User: How can a nanobody hold on to a helical surface where greasy side chains lie among charged and polar ones? The target is the TnpV protein from Ructibacterium gallinarum.

Target sequence: MTELTYTQNGDYLMPDLTAEVQSQRIGKYGMIRLKFLKNNRRSLYSAMKIKGTLMEHLTEMDKIAREQVEGMVSQMAQAESVTEQMKADNPLEWTRRMNNFKHSAEEIVISSLLHS

Starting nanobody: QVQLVESGGGLVQAGGSLRLSCAVSGRYSGSLSVGWFRQAPGKEREFVAGIISSGGSTYVADSAKGRFTISRDNAKNSVYLQMDSLKPEDTALYYCAASYLDRPEYIGRALPYLYWGQGTQVTVSS

This is the structural model for those sequences.
């Protein structure tokens, strides 16, 4: 699945990162941020590439977004009494509830943080 | 969703004091760190102070250190910015903002916040 291409970097050729390799390095939320910058913040994207700060930005945004989603899901579970006991007693319902919380949290984080 | 409402702004003479309040409400608002920001006309938004959900760790920006104090009352779901020894350069629109990044290493950083209030104006006359 991985396709390798190369980019000149001074006197050396370096492999370009494919979408699959980029996702492994910067994470799901980092990839969402990257796509947004490339499509909607072209000047900022280009500036970060020139300064060599793009990958650092993307990995930090992924970490921040991930921790926000996890924190929000934890609060949703607490507020709606979705507990470890419920997981033991009804694992299918627990999974459904937790997935719904995650989808709701991601929608907020993507719109507020990653697409800003 | 989480809603933040600022109050307590107004006009005050230099050297005076104001206490800003940020009322935090809405579903899933239980473990939020809160930051105060300000924006003067023609300037970038600036971090002023932050506090974790427990109230046990706070940070105040250098421009306000010694003059501003952040605190919270979790029984009232409110966060306060006590502003003393006010100067004309403190004039700005003050915002509170909230995040689930609820650890001490994040509260002194200008990190992305998920929820923002509409702001309360503070004007300090000379």
């Amino acid at each position: 699945m991985t396709e390798l291409t190369y980019t000149q970097n001074g006197d050396y050729l370096m492999p370009d990162l494919t979408a699959e390799v980029q996702s492994q390095r910067i994470g799901k939320y980092g990839m969402i941020r990257l796509k947004f910058l490339k499509n909607n913040r072209r000047s900022l994207y280009s500036a970060m590439k020139i300064k060599g700060t793009l990958m650092e930005h993307l990995t930090e945004m992924d970490k921040i977004a991930r921790e926000q989603v996890e924190g929000m899901v934890s609060q949703m579970a607490q507020a709606e009494s979705v507990t470890e006991q419920m997981k033991a007693d009804n694992p299918l319902e627990w999974t459904r509830r937790m997935n719904n919380f995650k989808h709701s949290a991601e929608e907020i984080v993507i719109s507020s943080l990653l697409h800003s | 969703q989480v809603q933040l409402v600022e109050s307590g702004g107004g006009l005050v003479q230099a050297g005076g004091s104001l206490r800003l309040s940020c009322a935090v409400s809405g579903r899933y608002s239980g473990s939020l760190s809160v930051g105060w920001f300000r924006q003067a006309p023609g300037k970038e938004r600036e971090f002023v102070a932050g506090i974790i959900s427990s109230g046990g760790s706070t940070y105040v920006a250098d421009s306000a250190k010694g003059r501003f104090t952040i605190s919270r009352d979790n029984a009232k779901n409110s966060v306060y910015l006590q502003m003393d020894s006010l100067k004309p350069e403190d004039t700005a629109l003050y915002y509170c903002a909230a995040s689930y990044l609820d650890r001490p290493e994040y509260i002194g950083r200008a990190l992305p916040y998920l929820y923002w209030g509409q702001g309360t104006q503070v004007t300090v006359s000379s």

Advisor: It has to cover the nonpolar patches while finding partners for the polar groups it buries. All structures and binding outcomes here are computed, not measured. Numbering runs sequentially along each chain.

At the start, the binder's CDR3 loop lies across target I64, Q68, M72 and I108, forming salt bridges to E60 and E67. Its CDR1 reaches target Q75, M76, A79 and E80.

User: Suppose someone swaps in Y100W/L114N, both in CDR3. Is that an upgrade for binding?

Advisor: Yes, a predicted upgrade, and it becomes the working design. Binder Y100 lies against target G71, M72 and Q75, with a backbone hydrogen bond to Q68; W100 instead covers Q68, M72 and I108. Binder N114 trades leucine's contacts with Q68, V109 and L113 for hydrogen bonds to Q68 and S112. Binder Y28 loses target A79 and E80, and R103 its salt bridge to E67. This variant alone cannot apportion the credit.

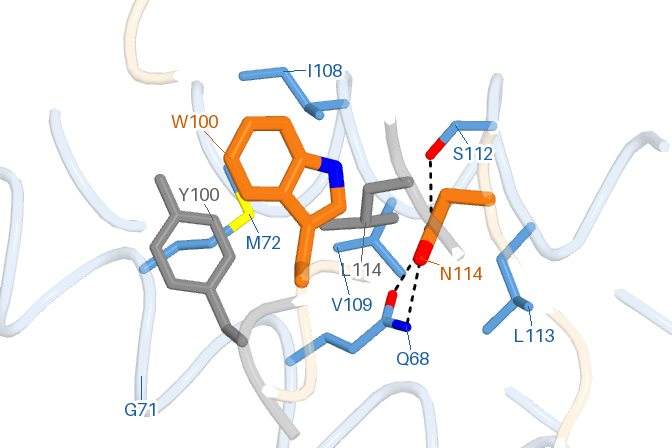
Y100W/L114N near target Q68, M72, I108 and S112, with old side chains gray, new ones orange and target residues blue. In every panel, a dashed line is a polar contact in that particular model; the description keeps to bonds found in a majority of the models.

User: What is the impact of N114L on binding strength?

Advisor: Predicted strength drops sharply, and the binder has no reliable placement. Leucine cannot supply asparagine's hydrogen bonds to target Q68 and S112, which suggests that W100 needs this polar anchor alongside it. N114 stays.

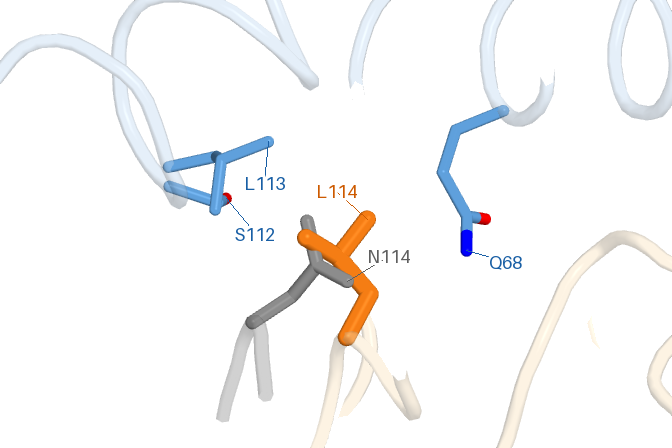
N114L with target Q68, S112 and L113.

User: True or false: with P112A, the binder no longer binds as well as the working design.

Advisor: False; it is predicted to bind better, and A112 is carried forward. In CDR3, proline touches target M61, I64 and L113. Alanine keeps only I64 of these but adds a backbone hydrogen bond to Q68. Binder R103 regains E67, and Y106 reaches K63 and I64. Removing the rigid ring may let the loop settle more comfortably.

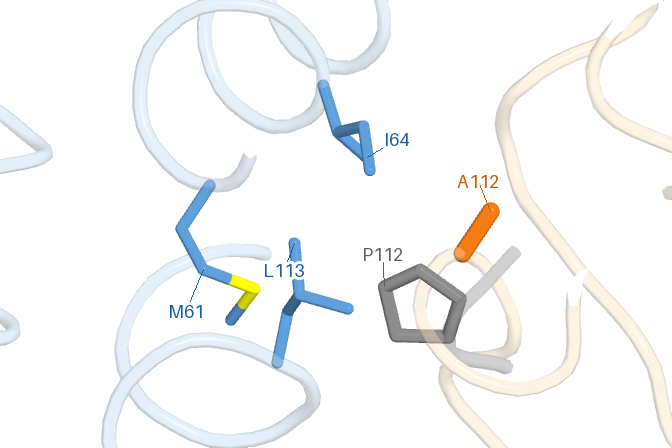
P112A with target M61, I64 and L113.

User: True or false: N114S/Y115R would favor binding.

Advisor: False; it strongly disfavors predicted binding, with no dependable docking. Serine may be too short to link target Q68 and S112, while arginine puts a charge where binder Y115 rests a ring on S112. Either could be responsible, and neither is kept.

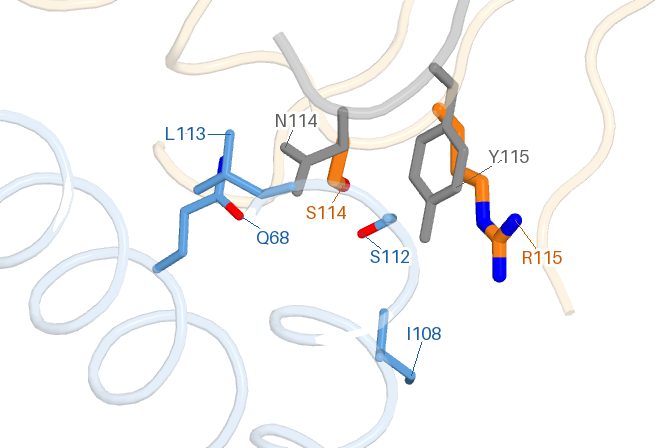
N114S/Y115R with target Q68, I108 and S112.

User: Could L101R/L111A cost the binder some of its grip?

Advisor: Yes, the modelled grip loosens greatly, and the orientation becomes uncertain. Both CDR3 leucines cover target I64, with L101 also touching E67 and Q68, and L111 touching E60 and M61. Charging one and shortening the other probably strips away nonpolar cover. Both leucines stay.

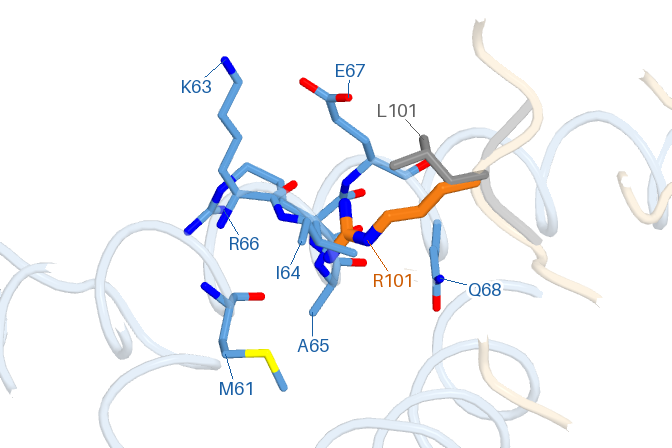
L101R, laid onto the earlier design's pose, with target I64, E67 and Q68.

User: Summarise the binding consequence of W100Y.

Advisor: Essentially unaltered predicted binding, so W100 remains. Tyrosine touches the same target Q68, M72 and I108, and binder Y28 also reaches I108. Either ring seems adequate, which points to N114 as the source of the earlier joint gain.

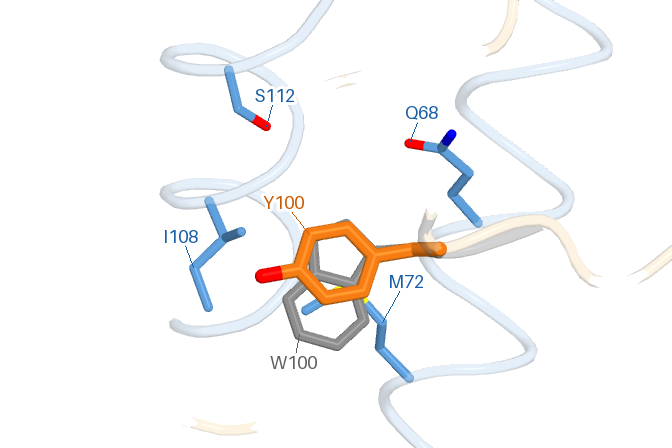
W100Y with target Q68, M72 and I108.

User: Suppose Y28W goes into CDR1. Is that an upgrade?

Advisor: No, more of a wash in the predictions, and Y28 stays. The larger ring adds target A79 to the existing M76 contact. Elsewhere, binder E105 pairs with K63 but approaches the like-charged E67, Y106 loses its bond to K63, and L111 exchanges I64 for H57. These changes may cancel out.

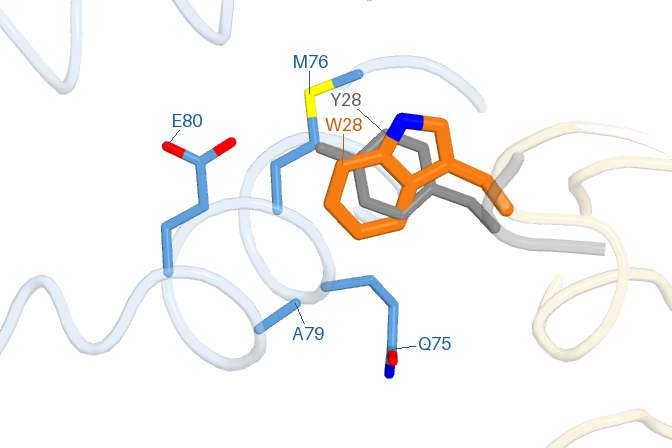
Y28W with target M76 and A79.

User: Identify the impact of L111F/N114S.

Advisor: Computed binding strength decreases steeply, and no trustworthy arrangement emerges, so both replacements are dropped. Phenylalanine may crowd leucine's spot against target E60, M61 and I64, and serine may miss the Q68 and S112 bonds. Both variants containing S114 fare badly, although neither isolates it.

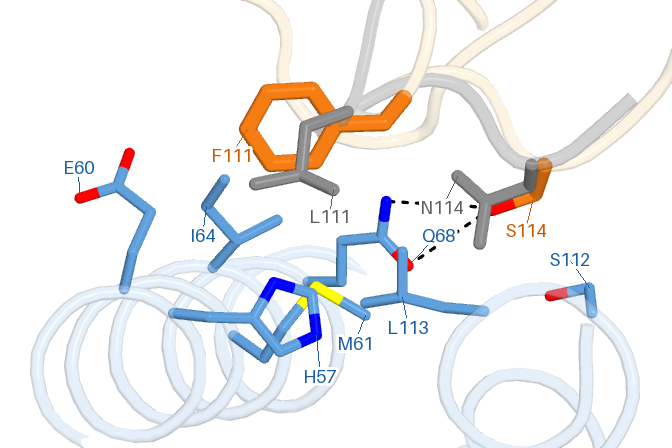
L111F/N114S with target E60, M61, I64, Q68 and S112.

User: True or false: with L101W/R109H, the binder no longer binds as well.

Advisor: True, it is predicted to bind less well, and the working design stands. Binder W101 only grazes target Q68, where leucine sits against I64, E67 and Q68. In CDR3, H109 makes faint contact with E60 in place of arginine's salt bridge. Binder L111 also loses M61 and I64, so the bulky ring may be displacing the loop, though the two effects are entangled.

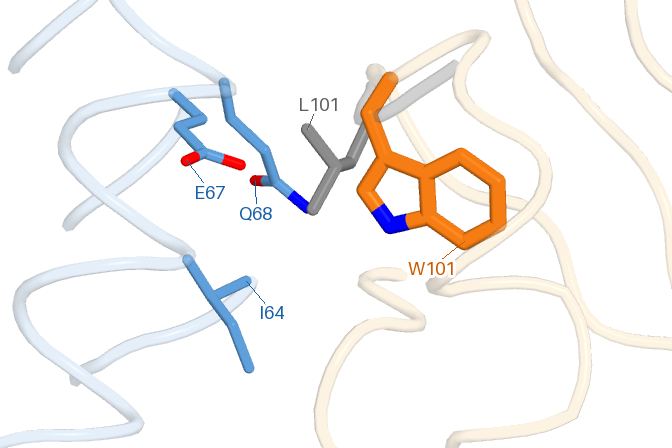
L101W with target I64, E67 and Q68.

User: True or false: now that A112 is present, N114L would favor binding.

Advisor: False; predicted binding is much weaker, and N114 is retained. This time the binder docks, with leucine against target Q68 and L113, but both asparagine hydrogen bonds are gone. Binder W100 slides from I108 toward Q75, and Y106 loses K63 and I64. Nonpolar contact apparently cannot substitute for those bonds.

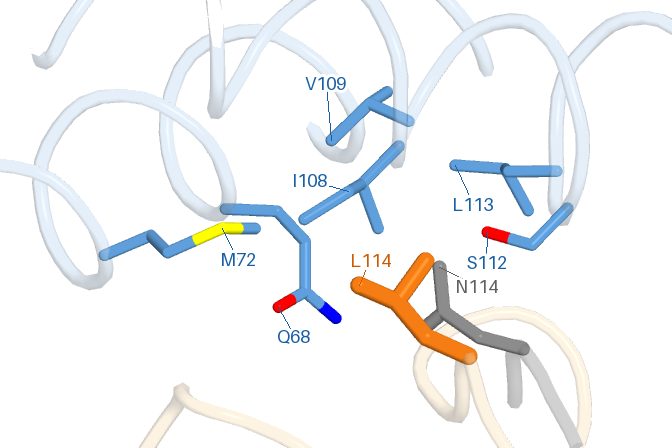
N114L with target Q68, I108, S112 and L113.

User: Could S31Y/L111I cost the binder some grip?

Advisor: No, the predicted grip tightens, and this becomes the working design. In CDR1, serine hardly reaches target Q75, whereas Y31 lies against both Q75 and M76. Binder I111 keeps leucine's partners, E60, M61 and I64, and Y28 picks up I108. Covering methionine with a ring is a plausible source of the gain, but the replacements are not tested separately.

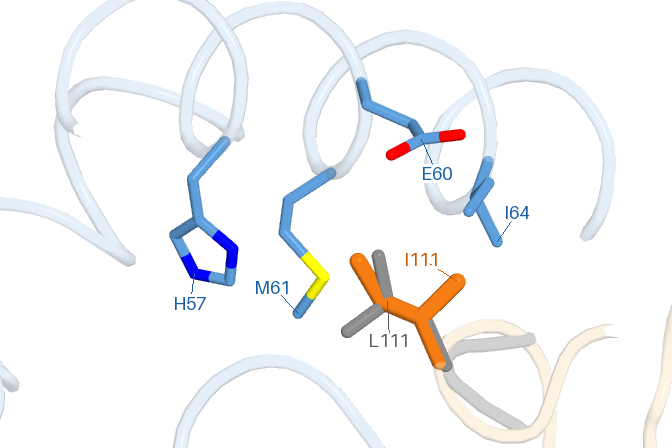
L111I with target E60, M61 and I64.

User: Summarise the consequence of W100Q.

Advisor: Reduced predicted binding, so W100 stays. Glutamine still touches target Q68 and M72 but misses I108. Binder Y28 also loses I108, and S99 loses its hydrogen bond to Q68. A flexible polar chain probably covers this greasy patch less well than either aromatic ring.

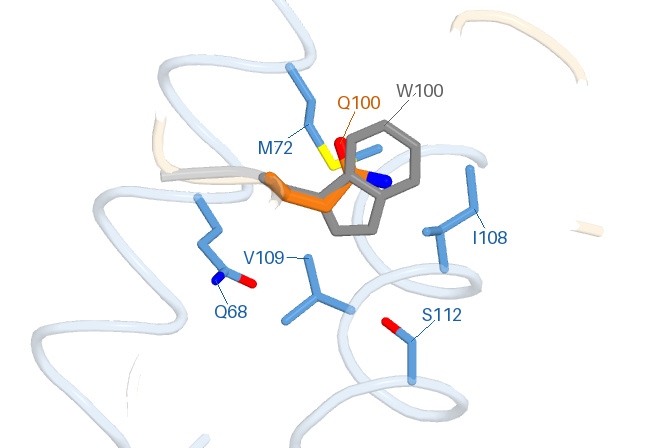
W100Q with target Q68, M72 and I108.

User: Suppose N114H is swapped in. Would that be an upgrade?

Advisor: No, a large predicted downgrade that leaves the binder's placement unresolved. Histidine can form hydrogen bonds, but its ring is bulkier than asparagine's amide and may not fit the geometry of target Q68 and S112. It is not adopted.

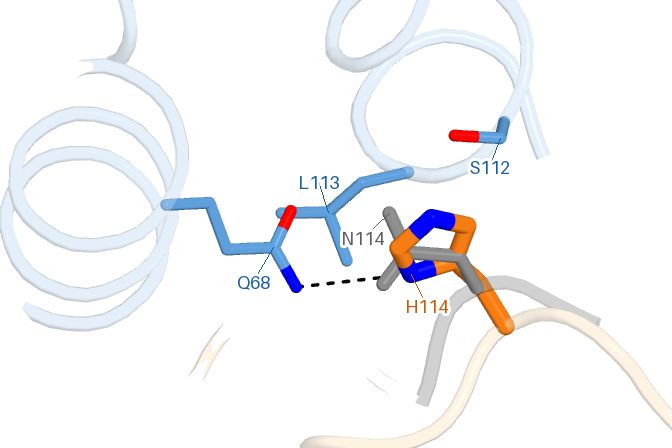
N114H with target Q68, S112 and L113.

User: What impact does N114T have?

Advisor: Expected binding strength falls a long way, so N114 remains. Threonine only brushes target Q68, I108 and S112, and the binder shifts. Its R27 and Y28 engage target E80, while S99 and W100 lose Q68. A short hydroxyl side chain seems unable to replace the amide, and the new CDR1 contacts do not compensate.

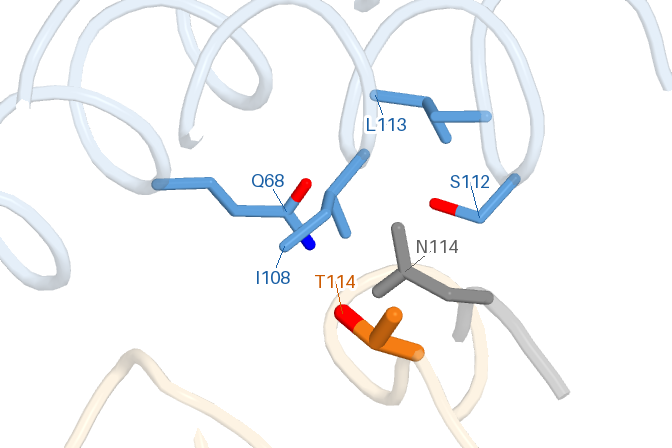
N114T with target Q68, I108 and S112.

User: True or false: with R109S/A112T, the binder no longer binds as well.

Advisor: False; predicted binding is about the same, and the working design is unchanged. Binder T112 preserves alanine's contact with target I64 and its backbone bond to Q68. S109 gives up the E60 salt bridge and finds no lasting partner, while S99 loses Q68 and Y106 loses I64. The bridge looks dispensable, unless threonine offsets its loss.

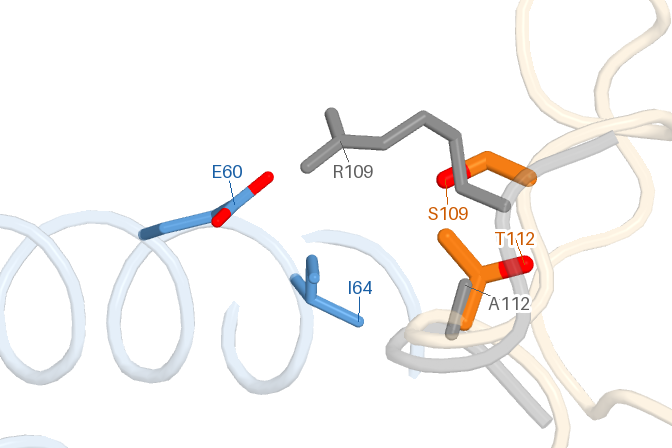
R109S/A112T with target E60 and I64.

User: True or false: with Y31 and I111 in place, W100Y would favor binding.

Advisor: False; modelled binding is practically unaffected. Tyrosine again matches tryptophan's contacts with target Q68, M72 and I108, supporting the idea that either aromatic face serves. W100 is kept.

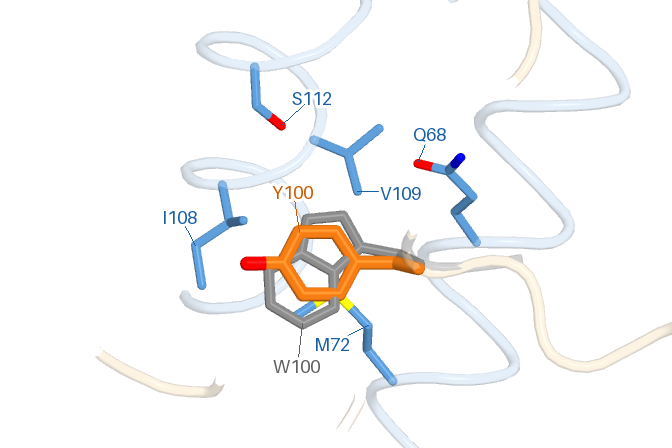
W100Y with target Q68, M72, I108 and V109.

User: Could I111V cost some grip?

Advisor: No, the predicted grip stays roughly as before, and I111 remains. One carbon shorter, valine only skims target E60, M61, I64 and L113, where isoleucine sits firmly on the first three. The contacts do not explain why this costs so little.

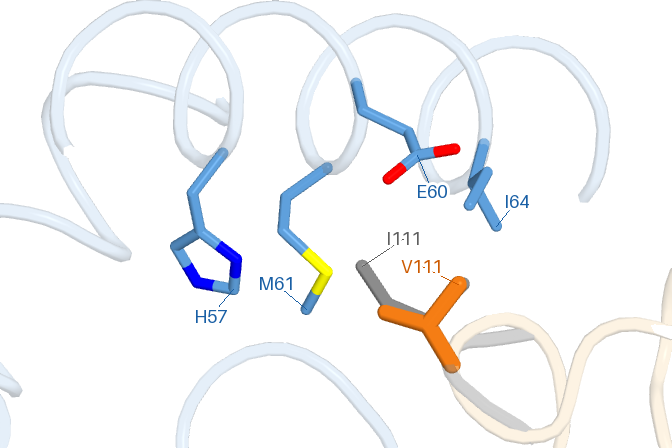
I111V with target E60, M61 and I64.

User: Summarise the consequence of Y106P.

Advisor: Much the same predicted binding, so Y106 stays. This CDR3 tyrosine rests on target I64, while proline has no consistent contact. Binder I111 and A112 also cover I64, which may make the ring redundant.

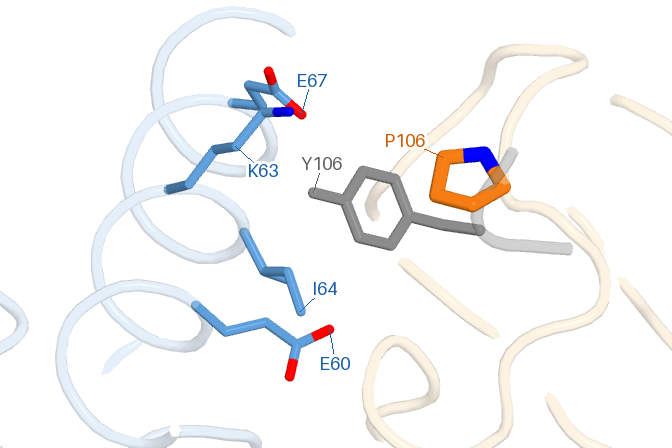
Y106P with target K63, I64 and E67.

User: Which design comes out best overall?

Advisor: The one carrying S31Y/Y100W/L111I/P112A/L114N. It is predicted to bind far better than the starting nanobody, with a confidently modelled interface.

Its sequence: QVQLVESGGGLVQAGGSLRLSCAVSGRYSGYLSVGWFRQAPGKEREFVAGIISSGGSTYVADSAKGRFTISRDNAKNSVYLQMDSLKPEDTALYYCAASWLDRPEYIGRAIAYNYWGQGTQVTVSS

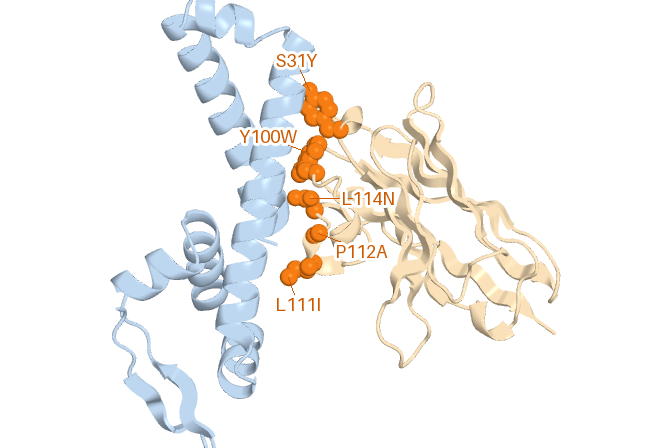
The final complex, with the target pale blue, the binder pale orange and side chains that differ from the start as orange spheres.

User: So what does this target want from a binder?

Advisor: Above all, the predictions favor asparagine at binder position 114, hydrogen bonding to target Q68 and S112. Leucine, histidine and threonine there each bring a large predicted loss, as do both variants containing serine.

Around that anchor, they favor an aromatic residue at binder 100, tryptophan or tyrosine, over target M72 and I108. At 112 they prefer alanine to proline, with threonine apparently tolerated. Aliphatic side chains suit the region around target I64: leucine at binder 101, and isoleucine, valine or leucine at 111. Tyrosine at 31 over target Q75 and M76 looks helpful, though it shares the credit with I111. Binder R109 and Y106 seem to matter less, and enlarging Y28 gains nothing clear.

The predictions argue against replacing N114 or putting glutamine at 100. More tentatively, since these come only in pairs, they disfavor arginine or tryptophan at 101, alanine or phenylalanine at 111, and arginine at 115.